The target is a NUDIX domain-containing protein from Synergistales, shown here as a sequence that may be only one domain of it. Nudix proteins are best known as enzymes that cleave nucleoside diphosphates linked to other groups.

Target sequence: MTGSLSYPMPIVFCFVLGEEQVLLHRRLKAPWNGSVTVPGGRKEWGETAREACIREVEEETGYRLLSLKLRGIAHIVSGGQEATGYYFSSDSYEGELKSSDEGESFWYSREGSMTLEGINPFYRLLAPRIFDGEAPLFEVKVESDEERILSFSFEDA

The binder is a 65-residue minibinder whose two helices face the target.

Starting design: HILSKEELLTKLYKFLKAQYEILKERYEYYKSKGLSEEDEEMWEEQLAEYKAAIFKVFLILKYGR

In silico complex, binder last:
Amino acid sequence: MTGSLSYPMPIVFCFVLGEEQVLLHRRLKAPWNGSVTVPGGRKEWGETAREACIREVEEETGYRLLSLKLRGIAHIVSGGQEATGYYFSSDSYEGELKSSDEGESFWYSREGSMTLEGINPFYRLLAPRIFDGEAPLFEVKVESDEERILSFSFEDA
Amino acid sequence: HILSKEELLTKLYKFLKAQYEILKERYEYYKSKGLSEEDEEMWEEQLAEYKAAIFKVFLILKYGR
Repeated sequence: MTGSLSYPMPIVFCFVLGEEQVLLHRRLKAPWNGSVTVPGGRKEWGETAREACIREVEEETGYRLLSLKLRGIAHIVSGGQEATGYYFSSDSYEGELKSSDEGESFWYSREGSMTLEGINPFYRLLAPRIFDGEAPLFEVKVESDEERILSFSFEDA
Repeated sequence: HILSKEELLTKLYKFLKAQYEILKERYEYYKSKGLSEEDEEMWEEQLAEYKAAIFKVFLILKYGR
């Protein structure tokens, strides 16, 4: 067995928050069409996670974020590969909400989102901490099979 | 129609998932009949390699370019 050089894929996510609402994004493109989570995507070379988050939210939703707060980091381990999730929240933005052939963005109740059909399991795990504006920054290790959570462990602050 | 990168990766993803399930079913069968510790390690290593490849292609398709 040879070890290969492998670097975790950096992915950003943003909980754009309104009054008792959260901005969700439904994927319309196969595979996994119908899955729902928050706006996000891969961080590109040379960006900070903050820069990537702002870019991804604008590309997917049309919103230009005016504020951004890092809420936590997830280390997602699956089958000898890893992804790093940077989770942000924002309650300040401008622009008009837009959708595309690849996905639709929509406001939804925070409470209702927890049982929404197609909601991402990582969303369900992390949303309660992020909805609590006083929760400390989290760091979590998640073992998964793709996005099915097998185990998780939060680091204490 | 010439297949796009996304179409080719989607086909690879589906192929890897199918091969993984076949391998997993074979492993479960042979394990129930009794495998040496060395053979179990060989099977588990091969299964892990498929899972790693599947996860990498999954990330590219869902979150990457």

The site combines several surfaces. Target strands supply greasy M9, I11 and F13, along with I76, S78, Q81, E82 and A83. Loops add K29, P31 and W32 on one side and G79 and G80 on another. Acidic residues are plentiful: E44, E56, E143, D145, E146 and E147. In the starting model, binder Y13, F55, F58, L59 and Y63 provide much of the packing, while binder E6, K17 and K62 form salt bridges with target K29, E146 and E147.

Nothing here was measured: the structures are computer models, and the outcomes are in silico predictions based on how a model scores each interface. Each mutant is compared with the best design so far, and its edits are carried forward only if it becomes the new best.

### Trial 1: Four edits on helix 2

Q: What happens with E45→D + A52→E + F58→W + I60→V, all on the binder's second helix?

A: The mutant is predicted to be very harmful, so the starting design stays. There, F58 packs against target W32, E146 and E147, and A52 sits against Q81. The mutant's modelled pose is unreliable, so its contacts can't explain the drop, and no single edit can be blamed.

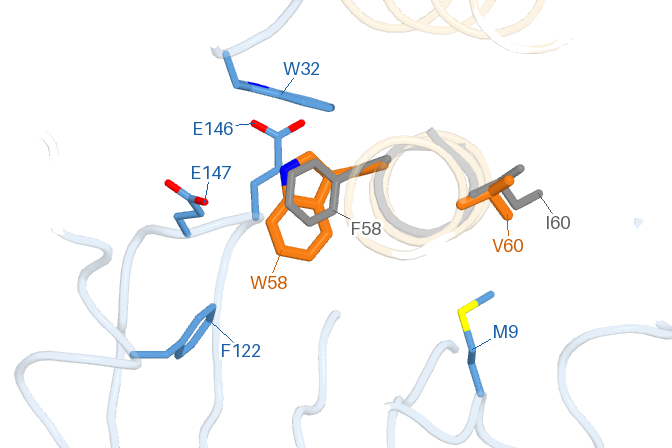
F58→W and I60→V on the binder, near target M9, W32, E146 and E147, with old side chains in gray, new ones in orange and target residues in blue. Throughout, dashed lines are the polar contacts of just the one model drawn; only those that persist from model to model count as bonds in the text.

### Trial 2: Another helix 2 set

Q: How does E45→F + K51→R + A52→Q + K56→L compare?

A: Predicted affinity falls, and the starting design is kept. Its E45 packs on target M1 and its A52 on Q81, while K51 and K56 make only slight contact. Again the model gives no trustworthy pose for the mutant, leaving the cause open among the four edits.

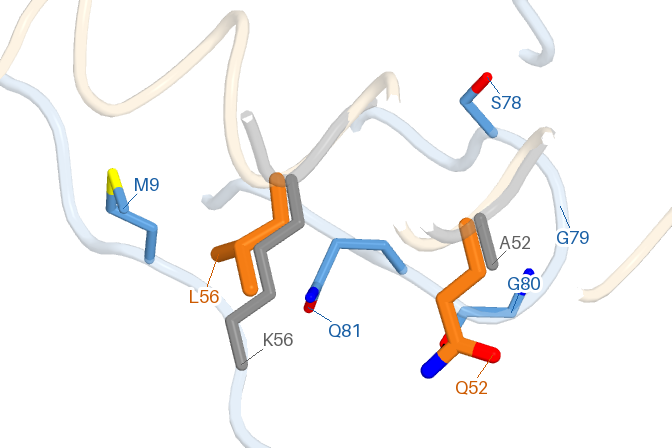
A52→Q and K56→L on the binder, near target S78, G79, G80 and Q81.

### Trial 3: Position 20 on helix 1

Q: What does Y20→R do?

A: This edit is predicted to boost binding, and it is carried forward. Y20 has no steady contact with the target, whereas R20 forms a salt bridge with target D145. The likely reason is charge: a positive side chain now faces a negative one. Binder K51 also packs on D145, although F58 and K62 each lose a contact elsewhere.

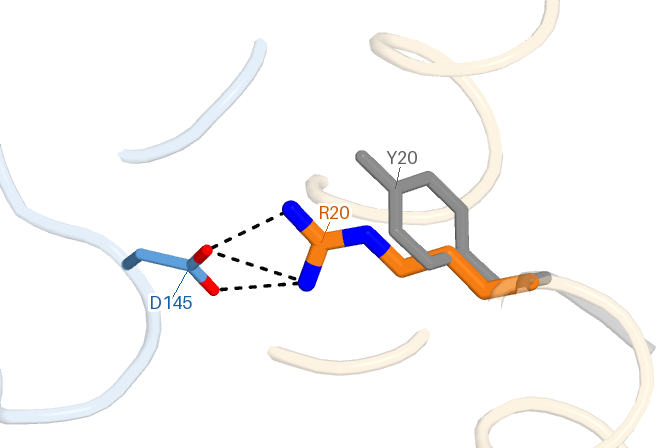
Y20→R on the binder, facing target D145.

### Trial 4: Position 48 on helix 2

Q: Does A48→Y change the picture?

A: Not noticeably; the edit is predicted to be harmless, and the best design so far keeps A48. That alanine only grazes target G79. Y48 packs on G79 and G80, and its side chain hydrogen-bonds to the backbone of G79. The added contacts bring no predicted gain, and the model doesn't show why.

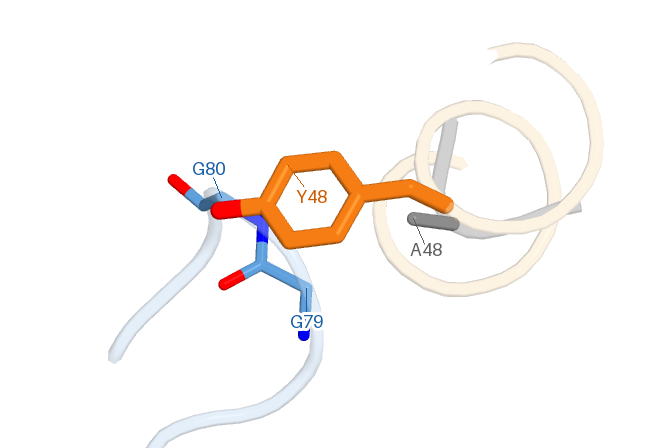
A48→Y on the binder, beside target G79 and G80.

### Trial 5: Four edits across both helices

Q: What about E6→K on helix 1 + I54→L + F58→Y + Y63→F on helix 2?

A: The mutant is expected to be a weaker binder and is set aside. E6 forms a salt bridge with target K29, but K6 scarcely meets it, plausibly because two positive charges repel. L54 has less contact with E146 than I54 did. Y58 adds a hydrogen bond to E147, and F63 keeps its packing on I11 and F13 but loses a backbone hydrogen bond with R42. The separate effects can't be untangled.

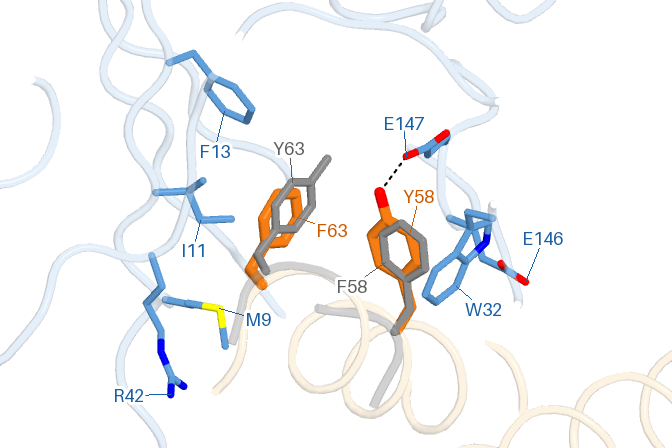
F58→Y and Y63→F on the binder, near target I11, F13, W32 and E147.

### Trial 6: Position 58 on its own

Q: How does F58→M fare?

A: Predicted affinity rises, and M58 joins the best design so far. F58 packs on target W32 and E147; M58 touches both and adds E146. This suggests that the patch welcomes a greasy side chain without needing an aromatic ring. Nearby, binder Y13 gains packing on P31 and F55 on I76.

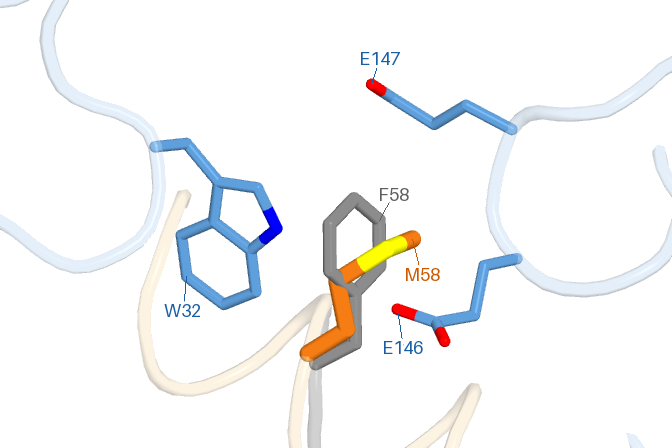
F58→M on the binder, against target W32, E146 and E147.

### Trial 7: Four edits, two helices

Q: What follows from T10→I on helix 1 + A48→Y + A52→G + K56→F on helix 2?

A: The combination is predicted to be helpful, and all four edits are carried forward. T10 has no steady partner, but I10 packs on target P31. Y48 packs on G79 and G80 and hydrogen-bonds to the backbone of G80. G52 gives up most of A52's contact, while F56 stays on Q81, as K56 did. Extra greasy surface may contribute, but the edits' shares are unknown.

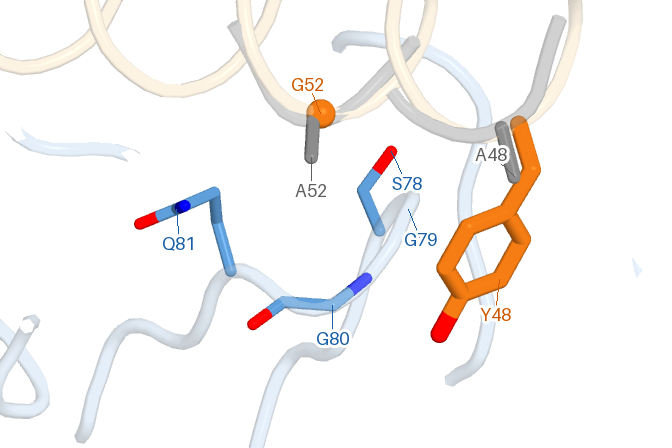
A48→Y and A52→G on the binder, near target S78, G79, G80 and Q81.

### Trial 8: Position 48 again

Q: What if the new tyrosine loses its hydroxyl, Y48→F?

A: The swap is predicted to make no real difference, so Y48 remains. F48 still packs on target G79 and G80 but lacks the hydrogen bond to the G80 backbone. That bond therefore seems to add little to predicted binding.

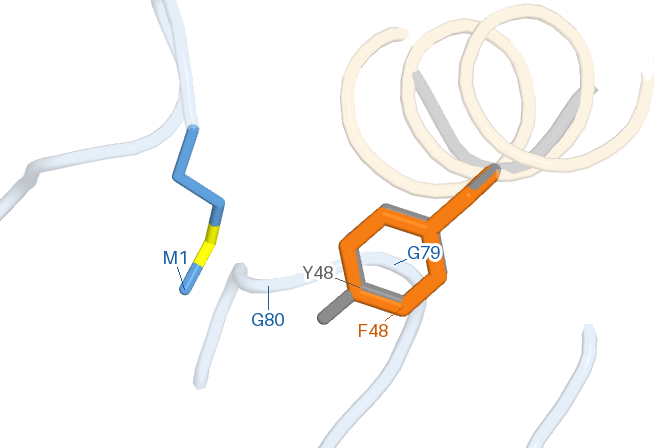
Y48→F on the binder, beside target G79 and G80.

### Trial 9: Position 51 on helix 2

Q: Is K51→R, which trades one positive side chain for another, any different?

A: Predicted binding holds about level, and K51 stays. K51 packs on target G79 and D145. R51 keeps both, reaches S78 and adds a salt bridge with E143. Since both side chains carry a positive charge, they may simply suit this acidic edge equally well.

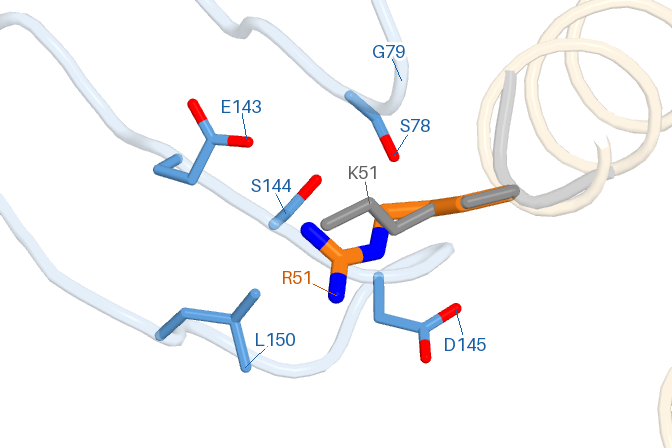
K51→R on the binder, near target S78, G79, E143 and D145.

### Trial 10: Positions 20, 48, 56 and 62

Q: What does R20→Y + Y48→A + F56→K + K62→E do? The first three restore starting residues.

A: It is predicted to diminish binding severely, and the best design so far stands. Y20 gives up the salt bridge with target D145. K62 pairs with E147, whereas E62 sits near that same negative charge and pairs with R27 instead. Lost charge pairing is a reasonable suspect, though the edits were made together.

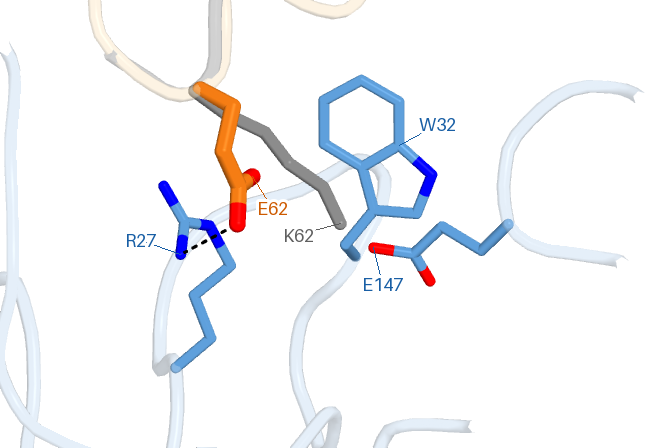
K62→E on the binder, near target R27, W32 and E147.

### Trial 11: Position 54 on helix 2

Q: Can I54→T hold its place?

A: No; this mutant is expected to be a weaker binder, and I54 is retained. Both side chains pack on target E146, and a few contacts even appear elsewhere, so the contact list doesn't account for the fall. Threonine's smaller, more polar side chain may be less suitable here.

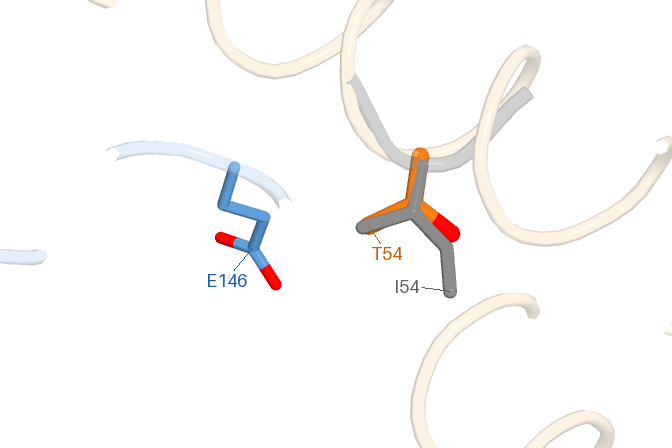
I54→T on the binder, beside target E146.

### Trial 12: Position 4, before helix 1

Q: What comes of S4→T in the loop near the binder's start?

A: The edit is predicted to be harmless, and the best design so far is unchanged. Neither S4 nor T4 has a steady contact with the target, which fits the flat result.

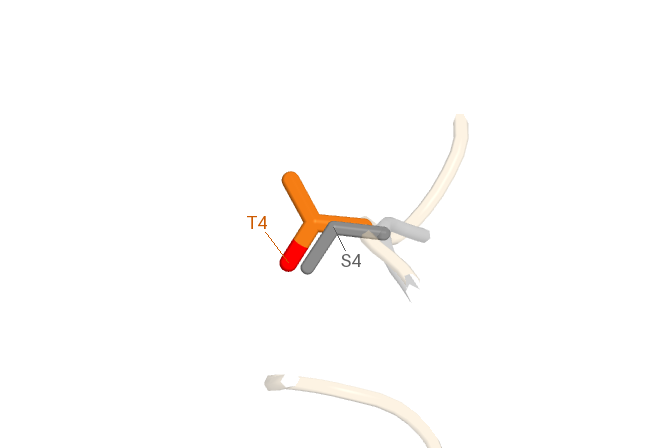
S4→T on the binder, with no target residue close enough to be drawn.

### Trial 13: Position 8 on helix 1

Q: Does replacing greasy with polar matter in L8→Q?

A: Predicted affinity barely moves, and L8 stays. The position makes no steady contact with the target before or after the edit, so the change in polarity is probably not felt at the interface.

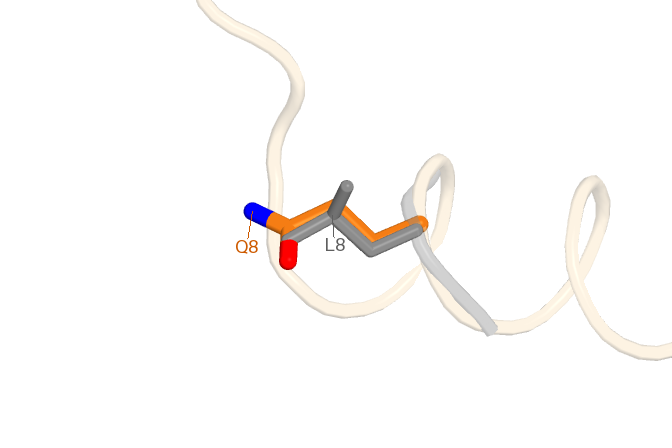
L8→Q on the binder, with no target residue within drawing distance.

### Trial 14: Position 23 on helix 1

Q: And trimming a side chain, L23→A?

A: This too is predicted to be neutral, leaving L23 in place. Neither residue steadily touches the target. Elsewhere, Y13 loses its hydrogen bond to target W32, while F56 gains packing on M9, K62 on E147 and Y63 on G41. These small shifts may offset one another.

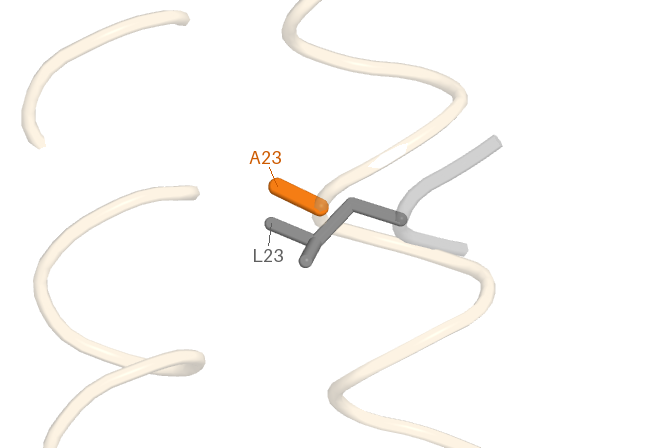
L23→A on the binder, where no target residue is near enough to be drawn.

### Trial 15: Two edits on each helix

Q: How does I10→T + K17→R on helix 1, with L61→M + K62→Q on helix 2, turn out?

A: Predicted affinity falls sharply, and the mutant is dropped. T10 loses I10's packing on target P31, and uncharged Q62 loses K62's salt bridge with E147. R17 keeps its pairing with E146 and adds E147, while M61 still packs on W32. The missing charge at 62 may hurt, but this set doesn't isolate it.

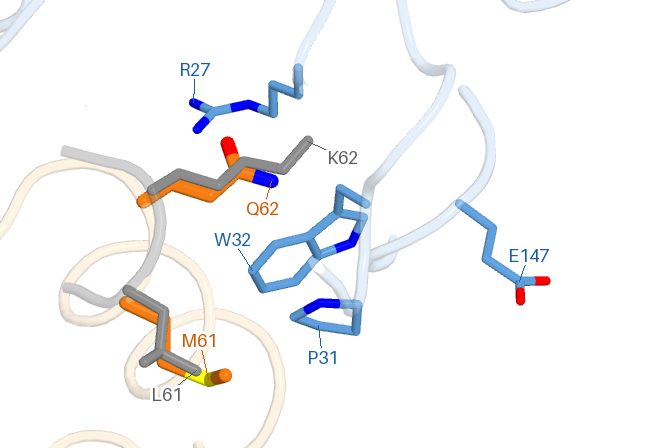
L61→M and K62→Q on the binder, near target R27, P31, W32 and E147.

### Trial 16: Positions 13, 48, 51 and 65

Q: What about Y13→L on helix 1 + Y48→F + K51→V on helix 2 + R65→N in the end loop?

A: The mutant is predicted to be strongly harmful, and the best design so far stays. L13 keeps packing on target W32 but loses Y13's hydrogen bonds to W32 and E146. V51 still packs on G79 and D145, without the positive charge. N65 gives up R65's salt bridges with E44 and E56. Y48→F was harmless alone, so the trouble probably involves the other edits, with lost polar and charged pairing a plausible cause.

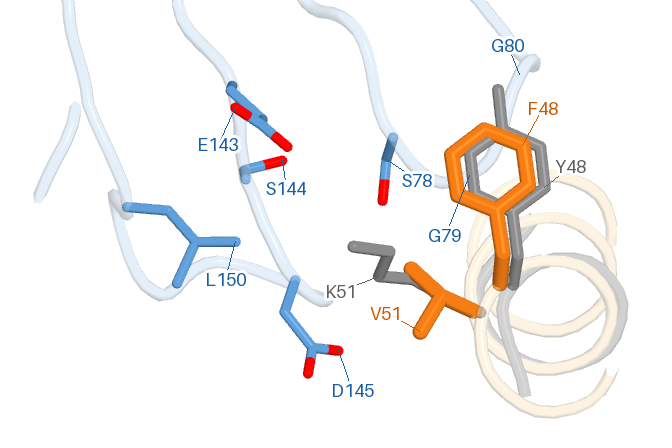
Y48→F and K51→V on the binder, near target G79, G80, E143 and D145.

### Trial 17: Position 62 on its own

Q: Can an aromatic ring replace the lysine, K62→F?

A: It is predicted to be very harmful, and K62 is kept. F62 packs on target R27 and W32 but cannot form K62's salt bridge with E147. Binder K17 picks up a pairing with E147, yet Y13 loses its hydrogen bonds to W32 and E146. With only one edit made, the result points to a need for positive charge at 62.

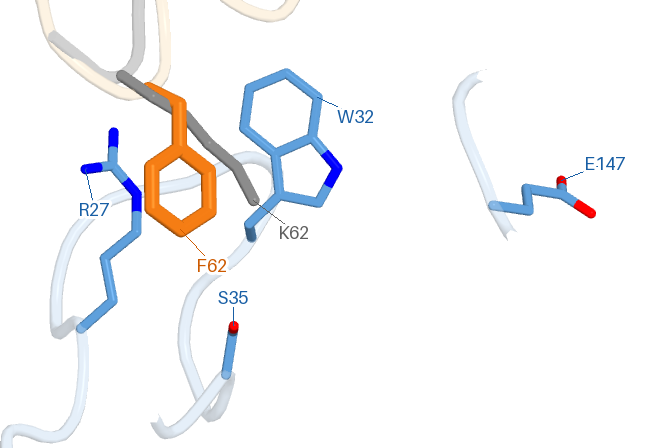
K62→F on the binder, near target R27, W32 and E147.

### Trial 18: Positions 6, 56, 58 and 59

Q: What happens with E6→I on helix 1 + F56→P + M58→Q + L59→R on helix 2?

A: A large drop in predicted binding follows, and none of the edits is kept. In the best design so far, L59 packs on target M9 and A83, and M58 on W32, E146 and E147. Polar Q58 and charged R59 may suit those places poorly, but the mutant's pose is too uncertain to show it or to separate the edits.

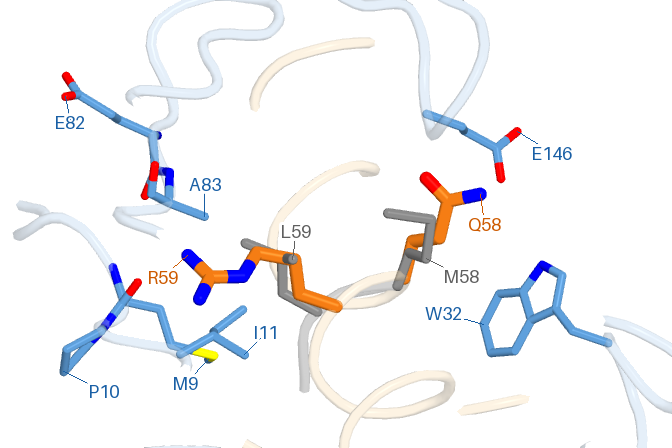
M58→Q and L59→R on the binder, laid onto the earlier design's pose near target M9, W32, A83 and E146.

### Trial 19: Positions 6, 58, 61 and 65

Q: And E6→D on helix 1 + M58→L + L61→Q on helix 2 + R65→W in the end loop?

A: The mutant is expected to be a much weaker binder, so the best design so far holds. Its R65 pairs with target E44 and E56, and its L61 packs on W32. W65 lacks that positive charge, which may matter, but without a dependable pose the cause stays unresolved.

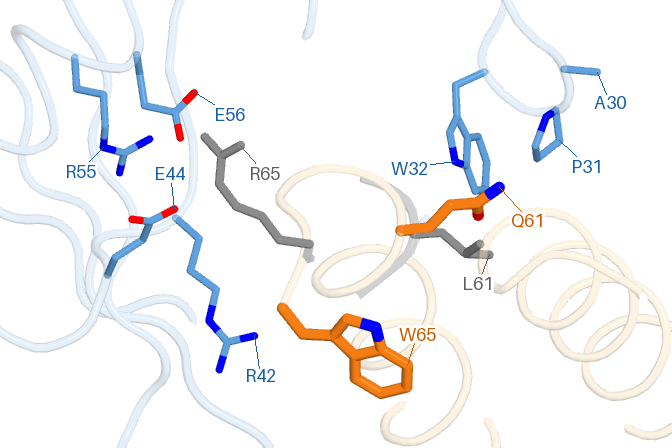
L61→Q and R65→W on the binder, near target W32, E44 and E56.

### The overall best

The best design overall is the one from trial 7, carrying Y20→R, F58→M, T10→I, A48→Y, A52→G and K56→F. It is predicted to bind far better than the starting design, in a pose the model holds with confidence.

Final design: HILSKEELLIKLYKFLKAQREILKERYEYYKSKGLSEEDEEMWEEQLYEYKGAIFFVMLILKYGR

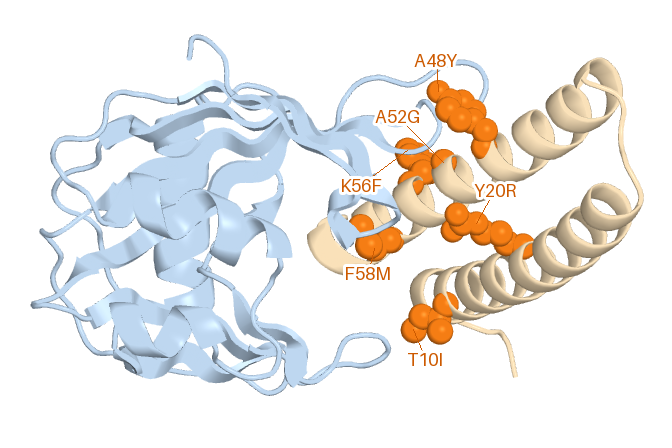
The whole final complex, with the target in pale blue, the binder in pale orange and the side chains that differ from the start as orange spheres.

### What this target wants from a binder

The predictions favor positive charge facing the target's acidic residues. The clearest cases are R20 near D145 and K62 near E147. At 62, phenylalanine alone was very harmful, and glutamate and glutamine appeared only in losing sets. At 51, lysine and arginine do equally well. R65, facing E44 and E56, looks worth keeping, though its replacements were never tested alone. E6 is the counterpart, a negative residue facing K29.

Greasy side chains are favored along the middle of helix 2. M58 beats phenylalanine beside W32, and I54 beats threonine. L59 and L61 also pack on the target, but their replacements came only in groups. I10 against P31 arrived in a winning set, so its own share is unproven. At 48, tyrosine and phenylalanine perform alike, and the hydrogen bond seems optional.

The predictions advise against removing the positive charge at 62, and urge caution about placing polar or charged residues where the helix meets greasy surface. Positions 4, 8 and 23, which don't steadily touch the target, tolerated the single edits tried.